The target is glucosamine 6-phosphate N-acetyltransferase from a plant of the order Alismatales. The site is a mostly helical surface, and the binder is a 120-residue nanobody.

Target sequence: MEDEIPKHNHDREVDGDLLIRRLEVTDKSKGFLKVLSQLSPCDSISDSEFLTQFSLICSHGDDHVIAVVEDRKSGKIVATGSVFVEKKFIHGCSKVGHIEDVVVDRESRGKKLGQMVLNYLVEHAKKMDCYKVILDSLVDTAGFYKKNGFVEKDVHLVMYF

Starting nanobody: DVQLVESGGGLVQPGGSLRLSCAASGDISSVNTMGWYRQAPGKQRELVATIVFRSGILYADSVKGRFTISRDNAKNTVYLQMNSLRPEDTAVYYCNALEVKGGGILVQYWGQGTLVTVSS

Computed backbone of the complex, before any changes:
């Protein structure tokens, strides 16, 4: 059985100069955290902190996927997003995909990168047999998600500690 | 569960080379990362170079182009080839491995360390 060895090689998709794939440990040096920091601060993460968190996320395999878009001409990460798969008892022991942290680099907008990331993550959730995929959106970005098949359903509530 | 044995440290002149070895033994079936950290006196331990199996290699900026990490999969051994050594590379070098046990449990293992001294 060869399926266990290069699993993430089957998840690579090429569109011209753009490559969408799973996060790799070398992406720290390709600007991954600088793109992600446009969402929330993360630039101060040390190499060892990055390695530890990367390894923890990878330990969940297909249940926690971080996708990146690499511009093959520059060798830089220009977009990212993640999905994690929640196992549930409801709906006959079904699953829900949770999309988080979708970010397109400010200087790379206008190339439909957000849609590329979103499509990749939604397709992953479908492959995992999720009965739905959900996310929380800022008011200003909700239109983008609605154009991509999302509907408003409930309110997002948060408690900070 | 996992034992790491380093070797190859020593005294070397600036500009010289050393090669460190780290052999892993025990129940290594879920080890997915092996690499090197170093600690100079009075400083915190820092990552030098690490191989994440099937993903890639991470180098600290301070050693890129001078150090090369490699792995012999048959021997479960990683090597650190250190070229163009500088006095600031003086430190105790520790082998490190990360084991992922099921359920997202991450376990770190450390060797005893091997001293590298770069001095005239």
């Amino acid at each position: 059985m060869e399926d266990e060895i290069p699993k993430h090689n089957h998840d690579r998709e090429v569109d011209g100069d753009l490559l969408i794939r799973r996060l790799e440990v070398t992406d720290k040096s390709k600007g991954f955290l600088k793109v992600l920091s446009q969402l929330s601060p993360c630039d101060s993460i040390s190499d060892s902190e990055f390695l530890t968190q990367f390894s923890l996320i990878c330990s969940h395999g297909d249940d926690h996927v971080i996708a990146v878009v690499e511009d093959r001409k520059s060798g830089k990460i220009v977009a990212t997003g993640s999905v994690f798969v929640e196992k549930k008892f409801i709906h006959g022991c079904s699953k829900v995909g949770h999309i988080e942290d979708v970010v397109v680099d400010r200087e790379s907008r206008g190339k439909k990168l957000g849609q590329m990331v979103l499509n990749y993550l939604v397709e992953h959730a479908k492959k995992m047999d999720c009965y739905k995929v959900i996310l929380d959106s800022l008011v200003d970005t909700a239109g983008f998600y609605k154009k991509n098949g999302f509907v408003e359903k409930d309110v997002h509530l948060v408690m900070y500690f | 569960d996992v034992q790491l044995v380093e070797s190859g440290g020593g005294l070397v002149q600036p500009g010289g080379s050393l090669r460190l070895s780290c052999a892993a033994s025990g129940d290594i079936s879920s080890v997915n990362t092996m690499g090197w950290y170093r600690q100079a006196p009075g400083k915190q331990r820092e990552l030098v170079a690490t191989i994440v199996f099937r993903s890639g290699i991470l180098y600290a900026d301070s050693v890129k182009g001078r150090f090369t990490i490699s792995r012999d999969n048959a021997k479960n051994t990683v090597y650190l080839q250190m070229n163009s050594l500088r006095p600031e590379d003086t430190a105790v070098y520790y082998c490190n491995a990360l084991e992922v046990k099921g359920g997202g449990i991450l376990v770190q293992y450390w060797g005893q360390g091997t001293l590298v001294t770069v001095s005239s």

Each chain is numbered sequentially, without an antibody numbering scheme. All structures and binding outcomes here are computed estimates, not measurements.

At the outset, the nanobody's framework and CDR2 cover target Val25, Asp47, Ser48, Leu51 and Phe54, while CDR3 reaches target Thr52, Leu56 and Ser59. Each mutant is built on the baseline, the best design so far, and all replacements are in the nanobody.

The first mutant has methionine in place of Asn32 in CDR1 and proline in place of Gly102 in CDR3. Neither original residue touches the target steadily. The pair is predicted to tighten binding and enters the baseline. Met32 packs against target Ser55 and Cys58, plausibly because its long nonpolar chain reaches the helix. Pro102 makes no steady contact but may stiffen its loop.

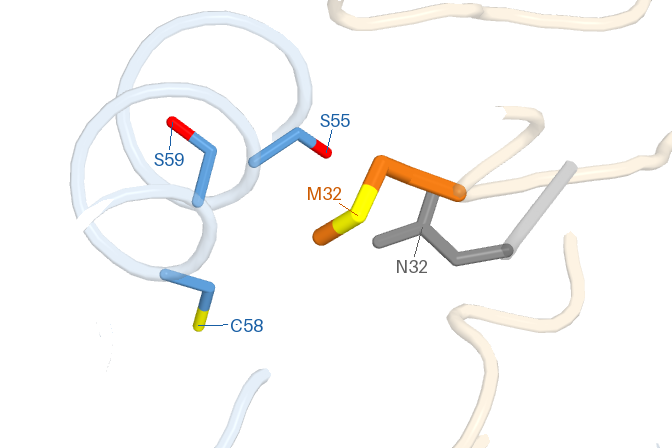
Methionine in place of Asn32 near target Ser55, Cys58 and Ser59, with the old side chain gray, the new one orange and the target blue. These views use one predicted model apiece and draw its polar contacts as dashes; some don't hold up in repeat predictions, and the text doesn't count them.

Next come alanine in place of Ser29, proline in place of Ser55 and valine in place of Ile57. Ser29 has no steady partner, nanobody Ser55 rests on target Phe54, and Ile57 grazes target Val25 and Thr26. Modelled engagement wanes, so the baseline stands. Pro55 loses the Phe54 contact, perhaps because its ring constrains the CDR2 turn.

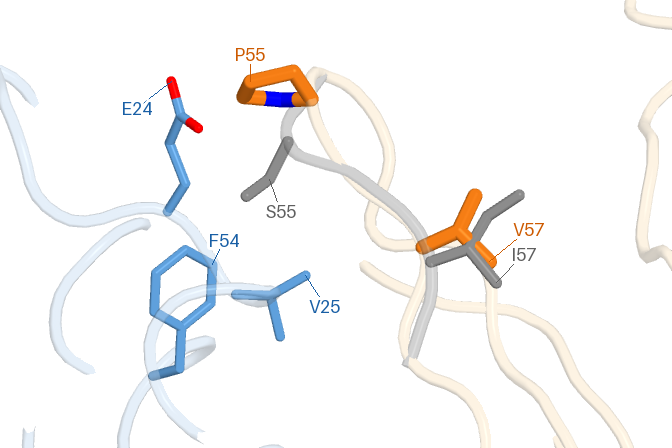
Proline and valine in place of Ser55 and Ile57, near target Val25 and Phe54.

The third mutant puts lysine in place of Ile28, tyrosine in place of Ile57 and leucine in place of Gly104. Ile28 lacks steady contacts, Ile57 is peripheral, and Gly104 brushes target Leu56. The mutant likely ranks below the baseline and is dropped. Tyr57 hydrogen-bonds to the backbone of target Asp3 and Leu104 packs on target His60, gains that leave the decline unexplained.

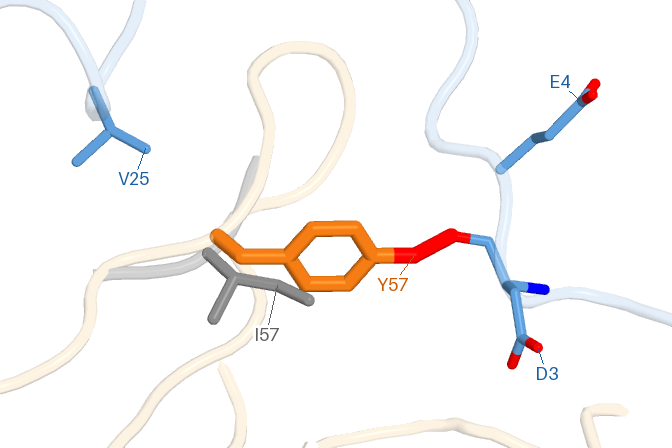
Tyrosine in place of Ile57, near target Asp3, Glu4 and Val25.

In CDR3, methionine goes in place of Leu98, isoleucine in place of Leu106 and asparagine in place of Gln108. Both leucines pack on target Thr52, which Gln108 only skims. These replacements tighten predicted binding and are kept. Met98 adds target Leu51 and Ile106 adds target Leu56, suggesting fuller coverage of the helix's nonpolar face. Asn108 has no steady contact.

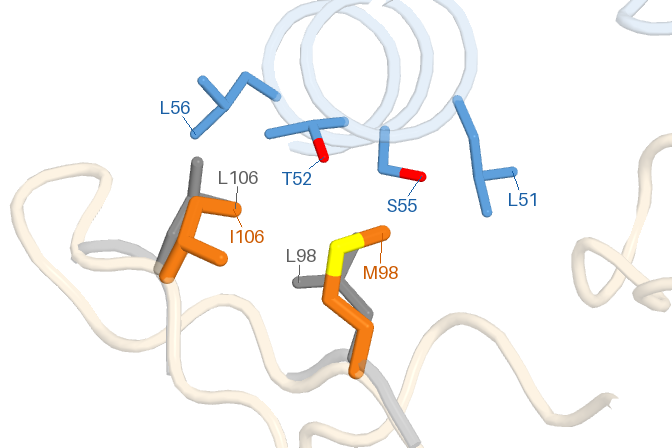
Methionine and isoleucine in place of Leu98 and Leu106, beside target Leu51, Thr52 and Leu56.

Tyrosine then goes in place of both Met32, which lies against target Ser55, Cys58 and Ser59, and Met98, which covers target Leu51 and Thr52. Computed engagement falls sharply, and the mutant is discarded. The model finds no reliable binding arrangement. One or both rigid rings may be too bulky where a flexible chain fits.

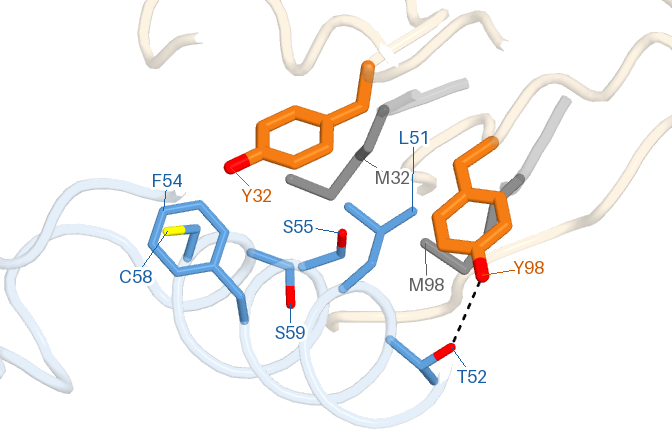
Tyrosines in place of Met32 and Met98, with target Leu51, Thr52, Ser55 and Cys58.

The sixth mutant has leucine in place of both Met98 and Ile106, and isoleucine in place of Val100. The three old residues span target Leu51, Thr52, Ser55, Leu56 and Ser59. It is expected to bind less well than the baseline, which stays. Ile100 gains target Leu56, but Leu98 loses Leu51 and Leu106 loses Thr52, so thinner coverage may be responsible.

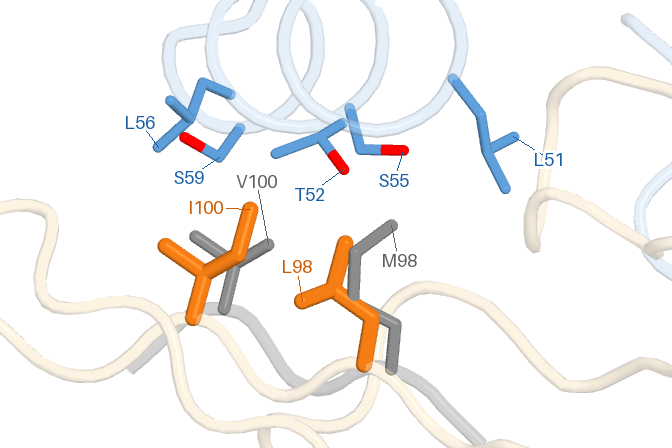
Isoleucine and leucine in place of Val100 and Met98, along target Leu51, Thr52, Leu56 and Ser59.

In CDR2, aspartate goes in place of Phe53, which grazes target Asp3, and valine in place of Ser55, the neighbour of target Phe54. Predicted binding loosens, and neither is retained. Val55 still meets Phe54, but nanobody Tyr37 loses target Ser48, and nanobody Leu47 and Leu58 lose target Asp47. The branched side chain or the added charge may unseat that edge.

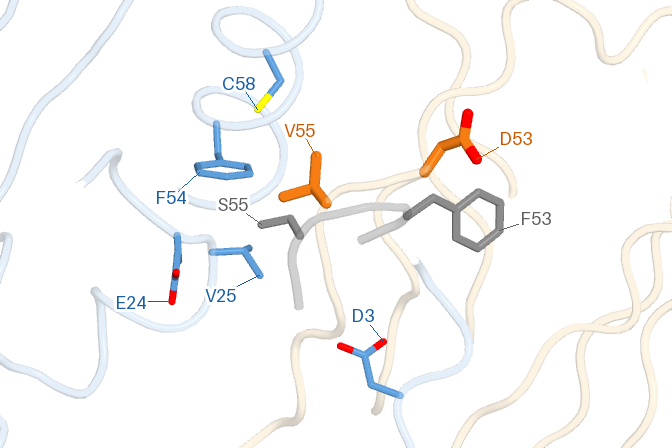
Valine and aspartate in place of Ser55 and Phe53, near target Asp3, Val25 and Phe54.

The eighth mutant carries serine in place of Thr33, which packs on target Leu51, and aspartate in place of Gly104, which barely reaches target Leu56. Modelled engagement intensifies, making this the baseline. Ser33 gives up its contact, but Asp104 packs on Leu56 and hydrogen-bonds to target His60. A carboxylate suits histidine and is a plausible source of the gain, although CDR2 also picks up target Glu4 and Lys7.

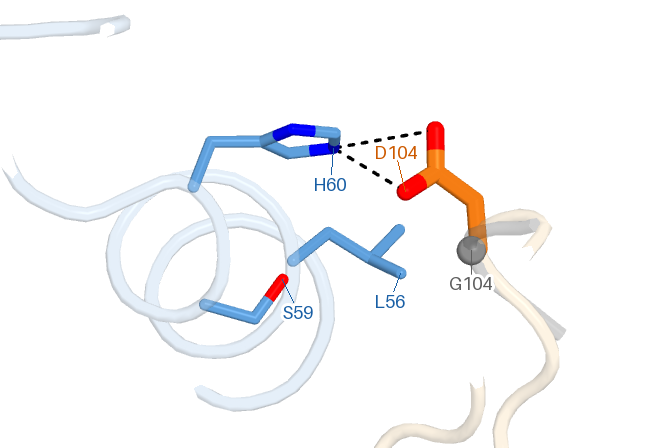
Aspartate in place of Gly104, beside target Leu56, Ser59 and His60.

Isoleucine now goes in place of Gly56, which skims target Asp3, Val25 and Thr26, and threonine in place of Val100, which rests on target Ser55 and Ser59. The mutant is predicted to rank below the baseline as a binder and is set aside. Thr100 keeps those partners and adds target Leu56, but the nanobody shifts, and its Leu47 and Thr50 leave target Leu51. CDR2 may need glycine's backbone freedom.

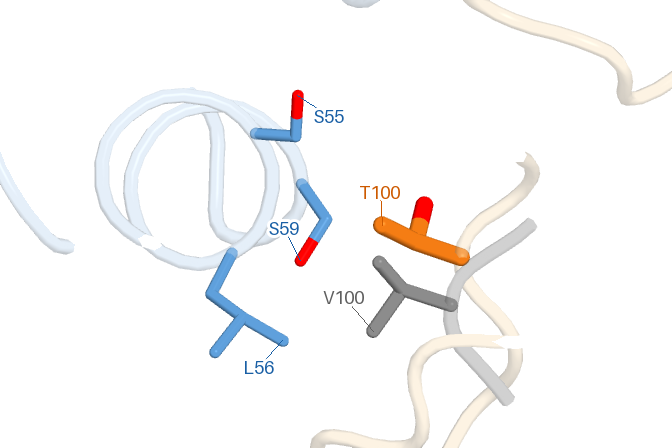
Threonine in place of Val100, against target Ser55, Leu56 and Ser59.

The tenth mutant has arginine in place of Ser30, proline in place of Phe53 and leucine in place of Met98. Ser30 has no steady partner, Phe53 brushes target Asp3, and Met98 packs on target Leu51. Together the replacements are predicted to tighten binding, and all are carried forward. Leu98 covers target Leu51 and Thr52, and nanobody Tyr37 gains a hydrogen bond to target Ser48, while contacts with target Asp3 and Lys7 disappear. Arg30 and Pro53 make no steady contacts, so any contribution is probably indirect.

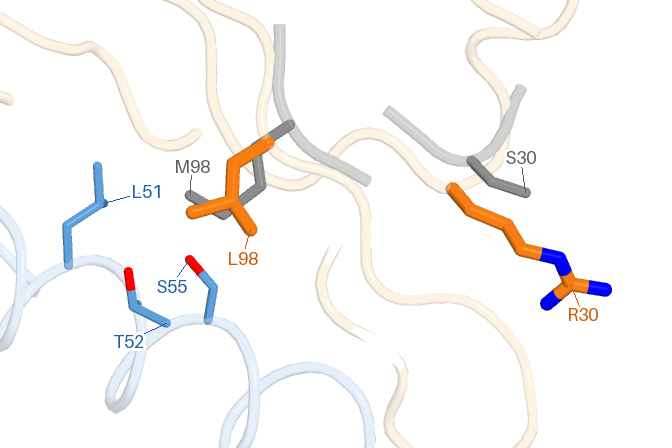
Leucine and arginine in place of Met98 and Ser30, with target Leu51, Thr52 and Ser55.

Next are arginine in place of Leu58, glutamine in place of Leu98 and tyrosine in place of Val100. Leu58 packs on target Val25, Lys28 and Asp47, while the other two cover target Leu51, Thr52, Ser55, Leu56 and Ser59. Computed engagement drops steeply, and the baseline holds. No dependable complex emerges, perhaps because charged, polar or bulky groups displace three aliphatic side chains at once.

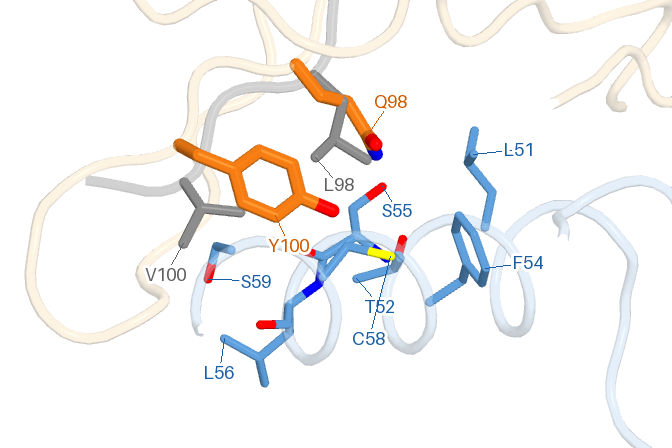
Tyrosine and glutamine in place of Val100 and Leu98, overlaid on the baseline complex near target Leu51, Ser55 and Ser59.

The twelfth mutant places threonine at Ile28 and histidine at Asn108, neither of which touches the target steadily. It likely ranks alongside the baseline, which is retained. His108 only grazes target Thr52 and Thr28 has no steady partner, consistent with both lying outside the main interface.

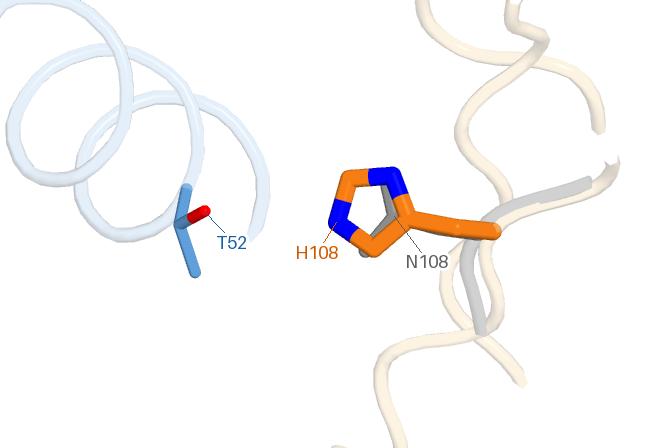
Histidine in place of Asn108, near target Thr52.

Lysine then goes in place of Arg54, aspartate in place of Ile57 and phenylalanine in place of Tyr59. The old residues lightly touch target Pro6, the Val25 and Thr26 pair, and Asp47, respectively. Predicted binding is roughly preserved, and the baseline is unchanged. Asp57 and Phe59 keep their glancing contacts and Lys54 has none, so this rim appears tolerant.

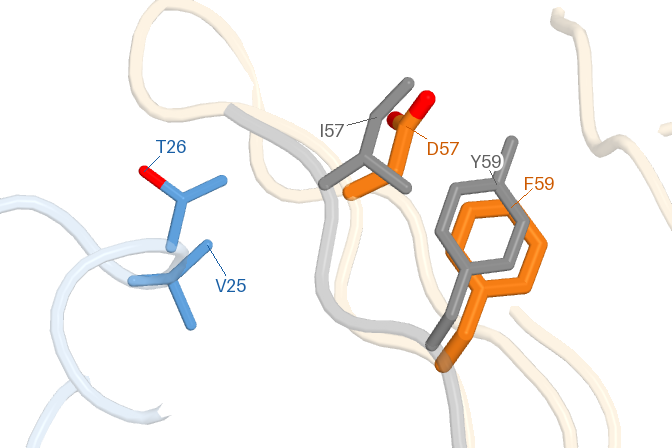
Aspartate and phenylalanine in place of Ile57 and Tyr59, with target Val25 and Thr26.

Another mutant combines aspartate in place of the peripheral Ile57 with threonine in place of Leu98 and alanine in place of Val100, the pair covering the helix from target Leu51 to Ser59. Modelled engagement weakens greatly, and the mutant is dropped. Thr98 and Ala100 barely reach the helix, and nanobody Tyr37 loses its hydrogen bond. Because Asp57 is tolerated in the preceding mutant, the shortened CDR3 side chains are the likelier cause.

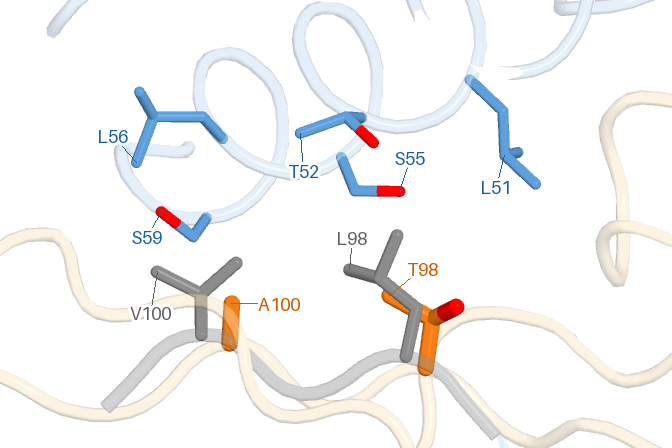
Alanine and threonine in place of Val100 and Leu98, facing target Leu51, Thr52, Ser55 and Ser59.

The fifteenth mutant has leucine in place of Met32, which contacts target Ser55, Cys58 and Ser59, and tyrosine in place of Ile106, which contacts target Thr52 and Leu56. It is predicted to rank far below the baseline and is not kept. The nanobody docks differently, with Leu32 on target Leu51 and Tyr106 against target Val25, Thr26 and Lys28, hydrogen-bonded to target Asp47. One or both new shapes probably fit the original arrangement poorly.

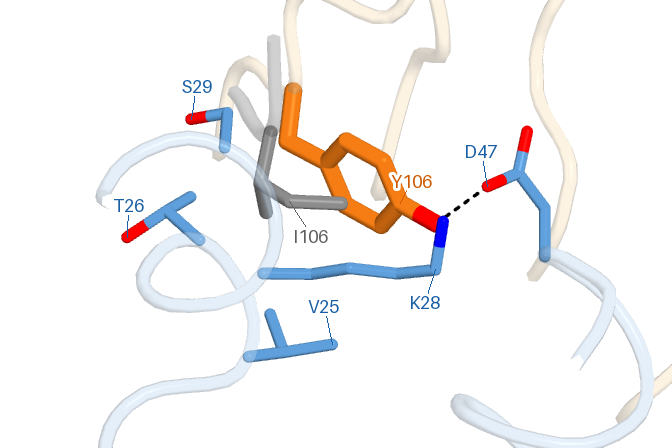
Tyrosine in place of Ile106 near target Val25, Thr26, Lys28 and Asp47, with the baseline overlaid on the mutant's position.

The best design is the tenth mutant, predicted to bind far better than the starting nanobody, with a confidently modelled interface.

Final nanobody: DVQLVESGGGLVQPGGSLRLSCAASGDISRVMSMGWYRQAPGKQRELVATIVPRSGILYADSVKGRFTISRDNAKNTVYLQMNSLRPEDTAVYYCNALEVKPGDIIVNYWGQGTLVTVSS

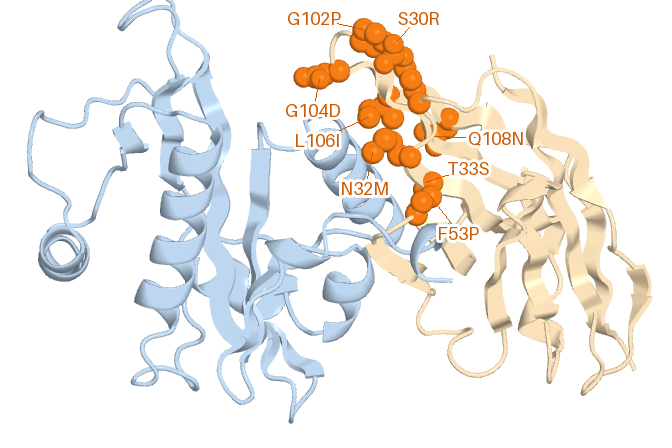
The final complex, with the target pale blue, the nanobody pale orange and side chains that differ from the start as orange spheres.

The predictions favor medium-sized aliphatic side chains along the target helix from Leu51 to Ser59: methionine at nanobody position 32, leucine or methionine at 98, valine at 100 and isoleucine at 106. Nanobody Leu47, Thr50, Val52 and Leu58 extend this packing over target Leu51, Asp47 and Val25. Hydrogen bonds border it, from nanobody Asp104 to target His60, nanobody Tyr37 to target Ser48, and nanobody Ser55 to the backbone of target Val25.

The predictions disfavor mutants with aromatic rings at nanobody positions 32, 98, 100 or 106, polar or shortened side chains at 98 and 100, or replacements of Ser55 and Gly56. Every mutant combines several replacements, so these preferences are inferences, but new contacts at the rim do not appear to make up for disturbed packing on the helix.